Side-chain substitutions in a nanobody against a DUF6455 domain

The site on this DUF6455 domain-containing protein from Alphaproteobacteria posed a problem of mixed chemistry. Its helices and an adjoining loop placed leucine, methionine and alanine beside arginine, glutamate and asparagine. A binder had to cover the nonpolar patches closely without burying polar groups that lacked partners.

Target sequence: MRWIDRLNERAELMGRMMETIGALNAAPHGMLAASELRLAAHRCLNCRQAEECLSWLDTHAGGADAAPDLCPNAALFADWKTRL

Starting nanobody (VHH): QVQLVESGGGSVQAGGSLRLSCAASGYTALIANMAWFRQAPGKGDERVAVIALIFDATNYADSVKGRFTISQDNAKNTVYLQMNSLKPEDTALYYCASLSLGSPPDDYDNWGQGTQVTVSS

Folding the sequences together gives this model.
Amino acid sequence: MRWIDRLNERAELMGRMMETIGALNAAPHGMLAASELRLAAHRCLNCRQAEECLSWLDTHAGGADAAPDLCPNAALFADWKTRL
Amino acid sequence: QVQLVESGGGSVQAGGSLRLSCAASGYTALIANMAWFRQAPGKGDERVAVIALIFDATNYADSVKGRFTISQDNAKNTVYLQMNSLKPEDTALYYCASLSLGSPPDDYDNWGQGTQVTVSS
């Protein structure tokens, strides 16, 4: 698997998590906000629980109030949602 | 929701350079990656360059590696394709595409109209 394909797969999981928990529209915008998004993406890239993440997402397609404890971005996404 | 507009195409002699731009507008903060494709007459589409915007990571088709460079200017919501050492076989319609954050890889969901690049010998 090419390195770029792995990056895109993890961006997919992160985006699905953000949508599922209602954080997608709370994501920071613009150049300054991009650092938090890059941080979240790198945590997701380094996450060793991608299979568990995918399984959780598949069973929560209808939505959830918060990310599961397995998600390295759970606290960050919760913080973003307080900014709505 | 995202609109993509390419520019910078034109005619150039072999060995020359061009810089293409792909300007994104609309709700652009959630684009996971952008790619440049080209279509030459009688050939299928080829993805020549891709940038994973969040990671600032790039990949190239073997046919253009070392000659083309994809880059981003996040403040302008624009991705560039710097094309150096152009060859007649690079003649094609070049168009950009974007992949929304959360979409399956390679399932590009926004496409530009394209800009023509013609390289004469």
């Amino acid at each position: 698997m090419r390195w770029i394909d792995r990056l895109n797969e993890r961006a997919e999981l992160m985006g699905r998590m953000m949508e599922t928990i209602g954080a997608l529209n709370a994501a920071p915008h613009g150049m300054l906000a991009a650092s938090e998004l890059r941080l979240a993406a790198h945590r997701c890239l380094n996450c060793r629980q991608a299979e568990e993440c995918l399984s959780w997402l598949d069973t929560h397609a209808g939505g959830a109030d918060a990310a599961p404890d397995l998600c390295p971005n759970a606290a960050l996404f919760a913080d973003w949602k307080t900014r709505l | 929701q995202v609109q993509l507009v390419e520019s910078g195409g034109g005619s150039v002699q072999a060995g020359g350079s061009l810089r293409l731009s792909c300007a994104a507008s609309g709700y652009t903060a959630l684009i996971a990656n952008m790619a440049w494709f080209r279509q030459a007459p009688g050939k299928g589409d080829e993805r020549v360059a891709v940038i994973a915007l969040i990671f600032d990571a790039t990949n190239y088709a073997d046919s253009v590696k070392g000659r083309f460079t994809i880059s981003q200017d996040n403040a302008k919501n624009t991705v560039y394709l710097q094309m150096n050492s152009l060859k007649p076989e690079d003649t094609a319609l070049y168009y950009c595409a974007s992949l929304s954050l959360g979409s399956p890889p390679d399932d590009y969901d926004n496409w530009g109209q394209g800009t023509q690049v013609t390289v004469s010998s």

Nothing was tested at the bench, and all structures and changes in binding were computed. Residues are numbered sequentially along each chain, without an antibody numbering scheme. Every substitution was in the nanobody, and each mutant was compared with its parent, the best design up to that point.

At the start, CDR1 lay against the target's Leu24 and His29. CDR2 spanned the target's Ile4, Leu7 and the helix from Leu37 to Leu45, while CDR3 met its helix from Asn8 to Met18.

1. Ile54Leu with Asp106His ranked far higher and became the parent. In CDR2, Leu54 still rested on the target's Leu37 and Ala41, though it lacked isoleucine's packing and backbone hydrogen bond with Arg38. In CDR3, His106 grazed the target's Asp5, where aspartate had made no steady contact, and framework Asn77 gained packing and a hydrogen bond with the target's Met31. A better-fitting aliphatic shape or the removal of negative charge may have helped.

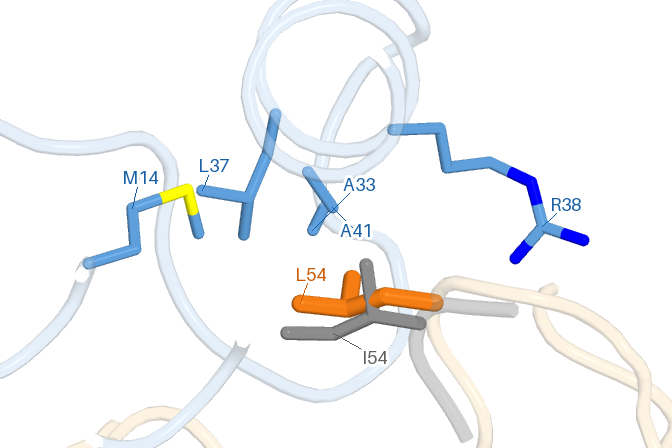
Ile54Leu near the target's Leu37, Arg38 and Ala41, with the old side chain gray, the new one orange and target residues blue. Here and below, any dashes link polar atoms that lie close in one sampled model; the text follows the consensus of the predictions, so the two can differ.

2. Thr28Asn with Ala52Leu brought a large increase in predicted affinity, and both were carried forward. Ala52 in CDR2 had scarcely reached the target's Ile4, Leu7 and Asn8, whereas leucine packed against them. Position 28 in CDR1 stayed marginal, near the target's His29. Filling a largely nonpolar gap was the likelier benefit, and apparently outweighed several lost contacts with the target's Met31.

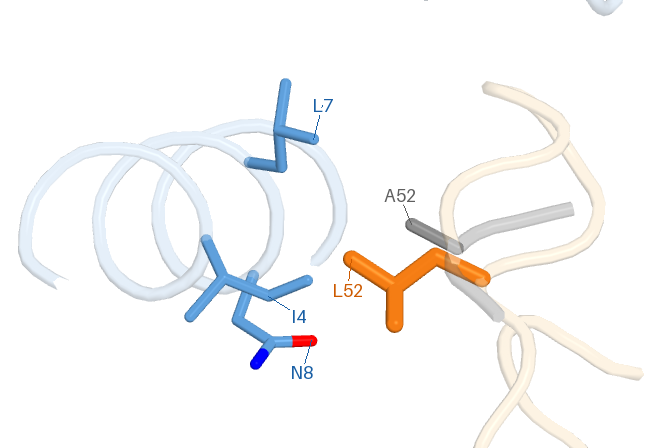
Ala52Leu beside the target's Ile4, Leu7 and Asn8.

3. Leu30Ile with Ser103Gly ranked far lower. Residue 30 in CDR1 exchanged a light touch on the target's Leu24 for packing on Ala33 and Leu37. Gly103 lost serine's faint contact with the target's Glu12, and the binder's Pro105 left the target's Asn8. New contacts formed at the target's Met31, but perhaps at the expense of CDR3's seating.

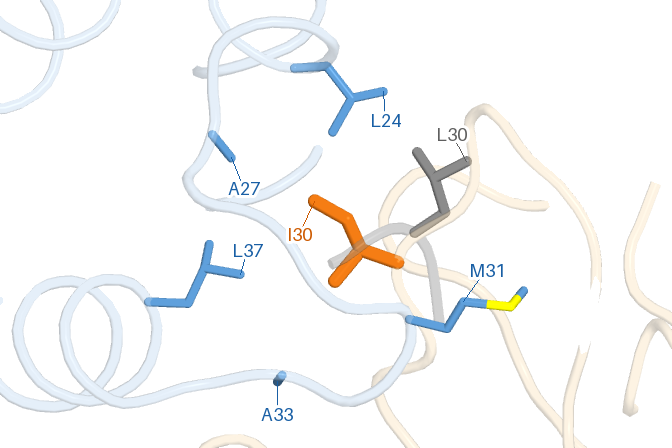
Leu30Ile among the target's Leu24, Met31, Ala33 and Leu37.

4. Predicted affinity fell steeply with Leu54Trp and Gly102Asp, and the mutant could not be placed reliably on the target. Leu54 had fitted against the target's Leu37 and Ala41, while Gly102 in CDR3 had skimmed its Ala11, Glu12, Gly15 and Arg16. A bulky indole or a carboxylate near Glu12 could each have disrupted the fit.

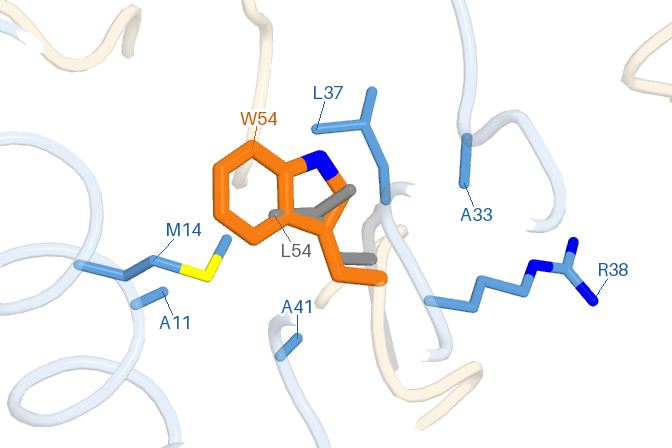
Leu54Trp near the target's Met14, Leu37 and Ala41.

5. The Leu52Pro and Pro105Tyr mutant ranked well below the parent. Pro52 no longer reached the target's Leu7. Tyr105 kept proline's contact with the target's Asn8, added Asp5 and Glu9, and made a backbone hydrogen bond to Glu12. The binder's Asp56 also formed a salt bridge with the target's Arg38. These polar gains may have been poor compensation for lost nonpolar packing and altered loop geometry.

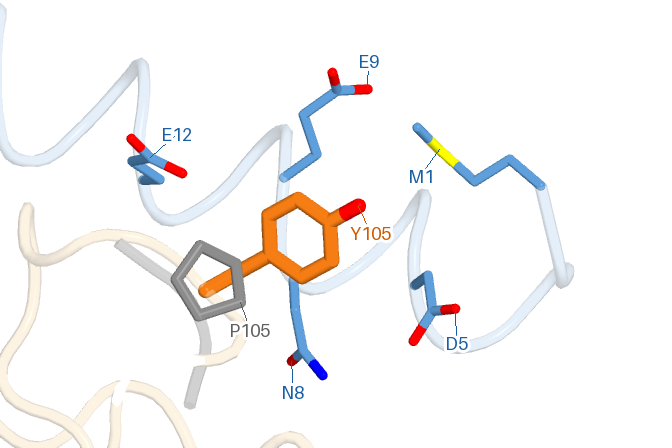
Pro105Tyr alongside the target's Asp5, Asn8, Glu9 and Glu12.

6. Pro104Ser with Pro105Gly sharply decreased predicted affinity. The prolines had brushed the target's Glu12 and packed on its Asn8, respectively, but neither replacement held a steady contact. The nanobody shifted and picked up contacts at the target's Met31. Since proline restricts the backbone, losing both probably loosened CDR3.

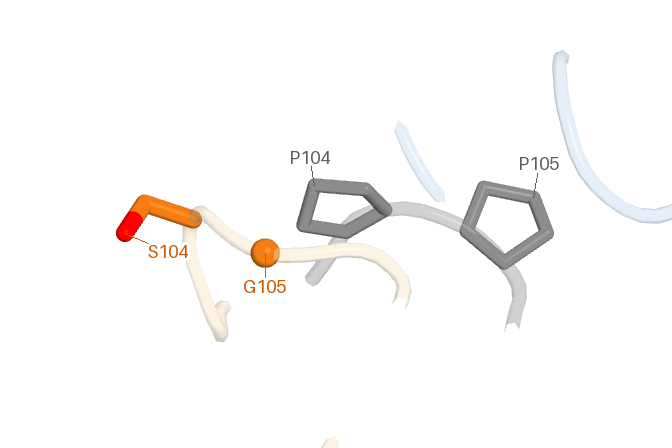
Pro104Ser and Pro105Gly, with the old binder laid onto the new pose and no target residue near enough to draw.

7. Ala57Thr with Thr58Gly left the ranking essentially unchanged, so the parent stayed. Residue 57 moved from the target's Trp3 to Leu7, and Gly58 gave up a faint contact with Ile4. The binder's Leu53 lost its backbone hydrogen bond to the target's Arg38. This end of CDR2 appeared tolerant, unless gains and losses cancelled.

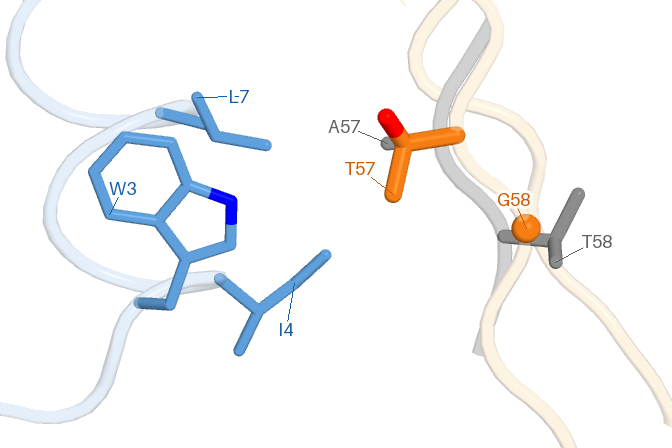
Ala57Thr and Thr58Gly near the target's Trp3, Ile4 and Leu7.

8. Phe55Ile with Gly102Ala ranked much lower and yielded no dependable model of the complex. The Phe55 ring in CDR2 had bridged two target helices, touching Leu7, Ala41, His42 and Leu45. Isoleucine, though hydrophobic, probably could not span that space, and even a methyl group at position 102 may have crowded the helix beneath CDR3.

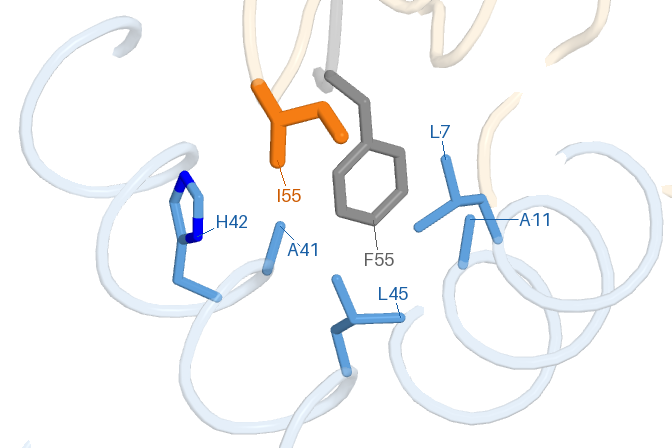
Phe55Ile among the target's Leu7, Ala41, His42 and Leu45.

9. A large drop in predicted affinity followed Leu54Arg with Thr58Ser. Arg54 packed on the target's Leu37 and Ala41 as leucine had, and Ser58 remained barely in touch with Ile4. Framework Gln72 lost a hydrogen bond to the target's Arg38. Placing a positive charge on a nonpolar patch beside that arginine was a plausible cost.

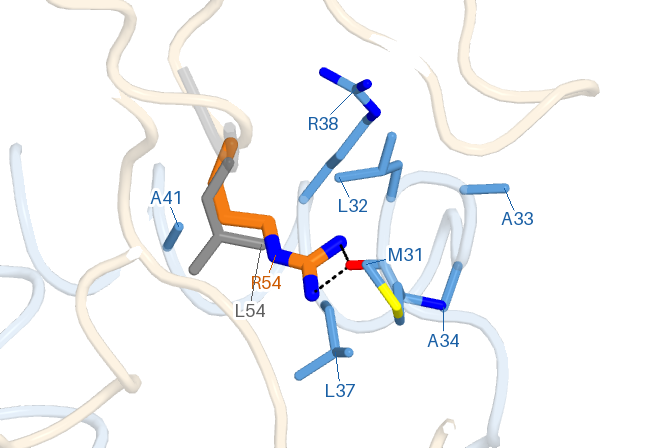
Leu54Arg near the target's Leu37, Arg38 and Ala41.

10. Leu52Tyr with Phe55Tyr ranked lower. Tyr52 retained the target's Ile4, Leu7 and Asn8, while Tyr55 hydrogen-bonded to the Ala41 backbone but lost His42. Hydrogen bonds from the binder's Asn33 and Gln72 to the target's Asn8 and Arg38, respectively, disappeared. The larger, more polar side chains seemed to fit only by disturbing their surroundings.

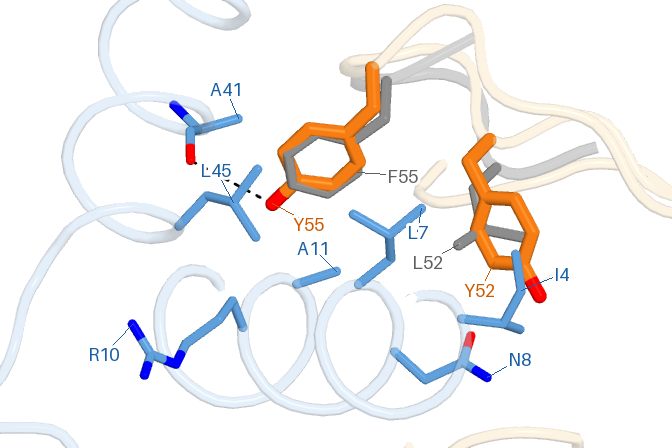
Leu52Tyr and Phe55Tyr with the target's Ile4, Leu7, Asn8, Ala41 and Leu45.

11. With Thr58Ile and Leu101Thr, predicted affinity decreased greatly. Leu101 in CDR3 had packed on the target's Met14, Gly15 and Met18, but threonine only grazed that helix, and Ile58 found no steady partner. The pose shifted, and the binder's Leu52 lost the target's Asn8. A short polar side chain at 101 probably left a hydrophobic patch poorly covered.

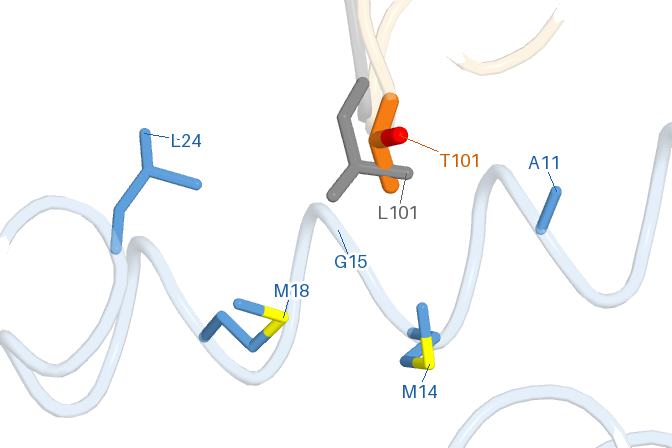
Leu101Thr facing the target's Met14, Gly15 and Met18.

12. Leu54Tyr with Asp56Glu fell far below the parent in rank. Tyr54 kept the target's Leu37 but traded Ala41 for Met14. Glu56 formed a salt bridge with the target's Arg38, which aspartate had hardly touched, while the binder's Leu53 and Gln72 lost their hydrogen bonds to it. The ion pair apparently could not offset the rearrangement.

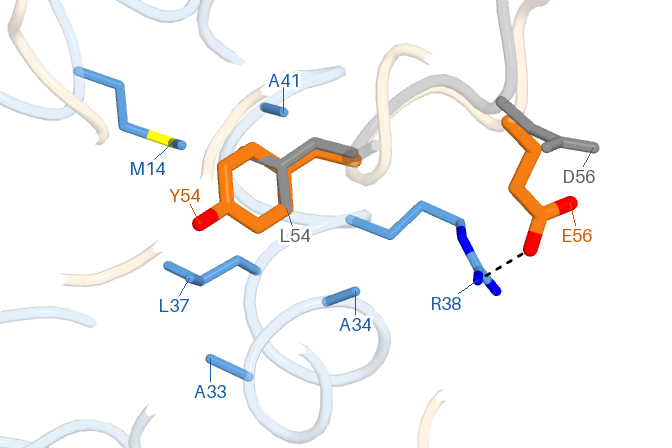
Leu54Tyr and Asp56Glu near the target's Met14, Leu37, Arg38 and Ala41.

13. Gly102Ala with Pro104His cut predicted affinity heavily. Both positions lost their light contacts around the target's Glu12, and the binder's Pro105 came off the target's Asn8. The nanobody settled differently, with new contacts at the target's Met31. Every mutant that replaced Gly102 had fared badly, suggesting a need for close approach or glycine's backbone freedom, although it was never changed alone.

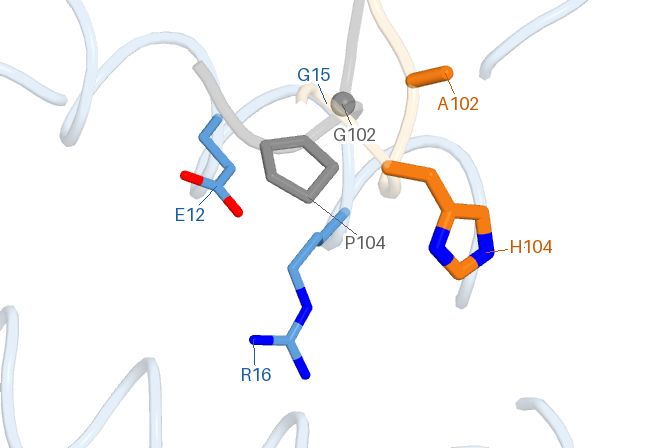
Gly102Ala and Pro104His near the target's Glu12, Gly15 and Arg16.

14. Leu52Val with Phe55Asn ranked far lower, and its position on the target was uncertain. Both substitutions shortened side chains that had converged on the target's Leu7. Valine offered less reach, and asparagine put an amide where a ring had met the target's Ala41 and Leu45, so the hydrophobic center was probably weakened.

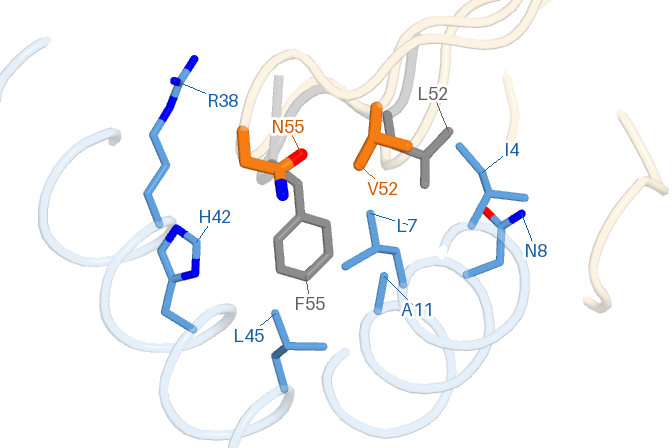
Leu52Val and Phe55Asn, laid onto the parent's pose, near the target's Ile4, Leu7, His42 and Leu45.

15. Asn28Thr with Leu99Thr increased predicted affinity, making this mutant the parent. The restored Thr28 lightly touched the target's Gly30, Met31 and Leu32 instead of His29, and residue 99 in CDR3 made no steady contact in either form. The binder's Tyr27 gained packing and a hydrogen bond with the target's Asn25, and its Ile31 met the target's Leu32, although hydrogen bonds to Arg38 were lost. Any benefit was probably indirect, through the seating of the loops.

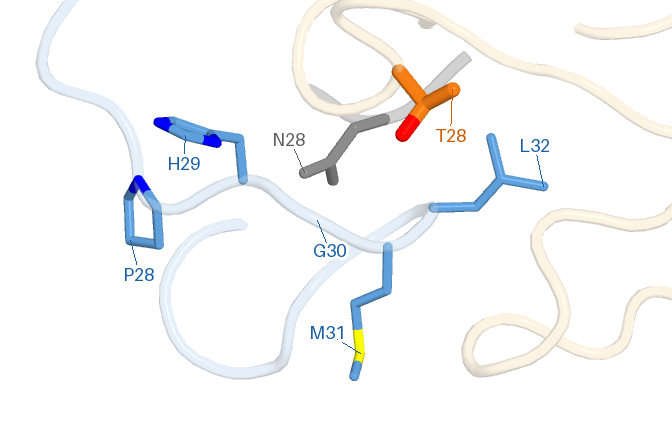
Asn28Thr beside the target's His29, Gly30, Met31 and Leu32.

16. Ser103Gly with Pro105Ala ranked about level with the parent and was not kept. Gly103 still brushed the target's Glu12, and Ala105 packed on Asn8 as proline had, so a methyl group seemed sufficient there. The tolerance of Gly103 pointed toward Leu30Ile as the problem in mutant 3, though the parents differed.

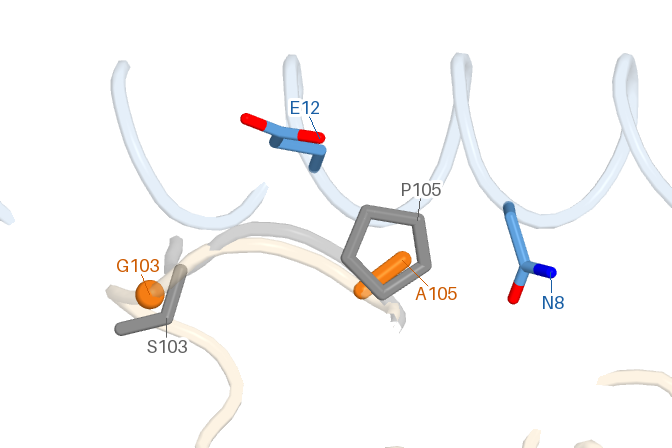
Ser103Gly and Pro105Ala by the target's Asn8 and Glu12.

17. Predicted affinity dropped severely with Phe55Gly and Leu101Phe, and no credible pose emerged. Glycine removed the ring that had lain between the target's Leu7 and Leu45. Phenylalanine brought a larger, rigid group to where leucine had packed on the target's Met14 and Gly15. Either a cavity or crowding could have been responsible.

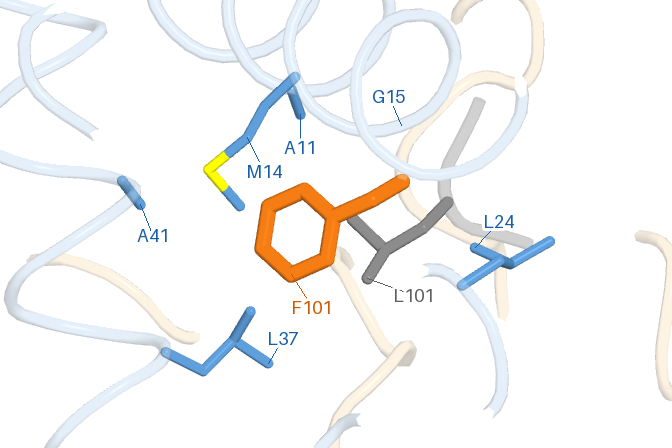
Leu101Phe near the target's Ala11, Met14 and Gly15.

18. Leu54Ile with Pro105Gly ranked below the parent. Ile54 kept the target's Ala33, Leu37 and Ala41 but lost Arg38, against which leucine packed in this parent. Gly105 scarcely touched the target's Asn8. Both positions thus gave up some packing, which new contacts by the binder's Leu53, Leu101 and Pro104 apparently did not repay.

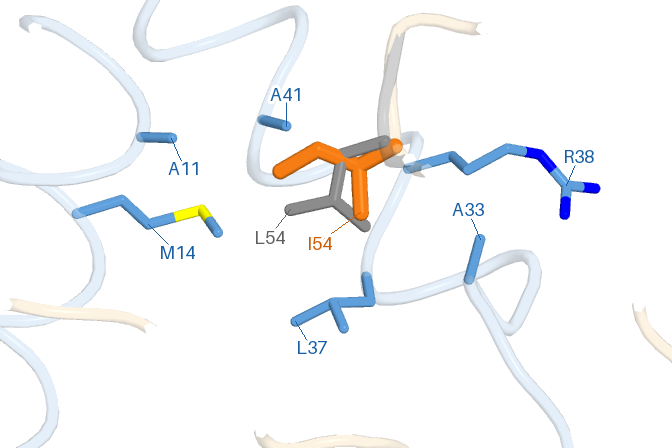
Leu54Ile among the target's Ala33, Leu37, Arg38 and Ala41.

19. Asn59Leu with Leu101Trp greatly decreased predicted affinity and left the binding mode unresolved. Asn59 in CDR2 had packed on the target's Ile4, and Leu101 on Met14 and Gly15. Tryptophan may have been too large for that space, as suspected for phenylalanine, but the change at 59 could also have contributed.

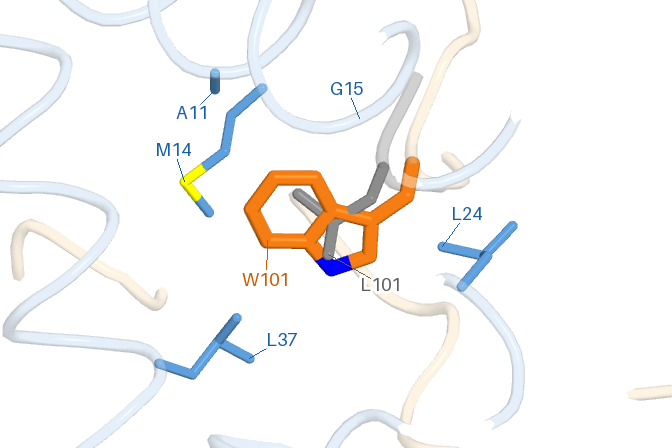
Leu101Trp near the target's Ala11, Met14 and Gly15.

Mutant 15 was the best design overall, ranking far above the start with a confidently modelled interface. It carried Ala52Leu, Ile54Leu, Leu99Thr and Asp106His.

Final nanobody: QVQLVESGGGSVQAGGSLRLSCAASGYTALIANMAWFRQAPGKGDERVAVILLLFDATNYADSVKGRFTISQDNAKNTVYLQMNSLKPEDTALYYCASTSLGSPPHDYDNWGQGTQVTVSS

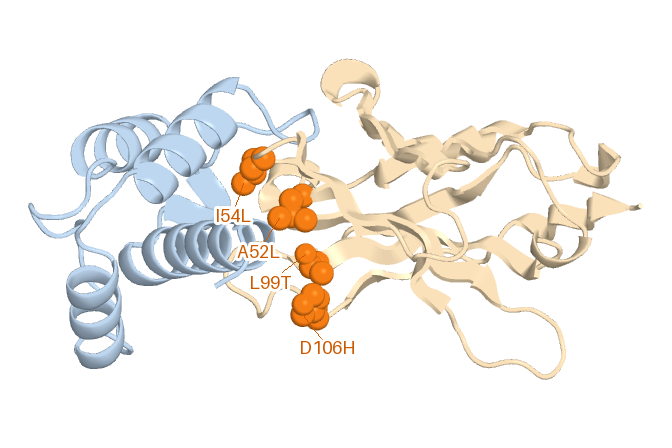
The whole final complex, with the target pale blue, the nanobody pale orange and side chains that differ from the start as orange spheres.

Because substitutions came in pairs, preferences at single positions remained inferences. The predictions favored a closely fitted hydrophobic center in CDR2: leucine at 52 against the target's Ile4, Leu7 and Asn8, leucine at 54 against its Leu37 and Ala41, and phenylalanine at 55 between its Leu7 and Leu45. In CDR3 they favored leucine at 101 over the target's Met14 and Gly15, glycine at 102, proline at 104, and proline or alanine at 105 against its Asn8.

Around that center, the best model placed the binder's Tyr27 on the target's Asn25 and His29, and Leu30 on its Leu24. The binder's Asn33 hydrogen-bonded to the target's Asn8, while framework Asn74 and Asn77 bonded to the target's loop backbone from Gly30 to Leu32.

The predictions disfavored mutants with aromatic or charged residues at 54, a smaller or polar residue at 55, a shorter or aromatic one at 101, any side chain tried at 102, or glycine at 105. Added salt bridges to the target's Arg38 and extra contacts with its Met31 did not rescue mutants whose central packing had been disturbed.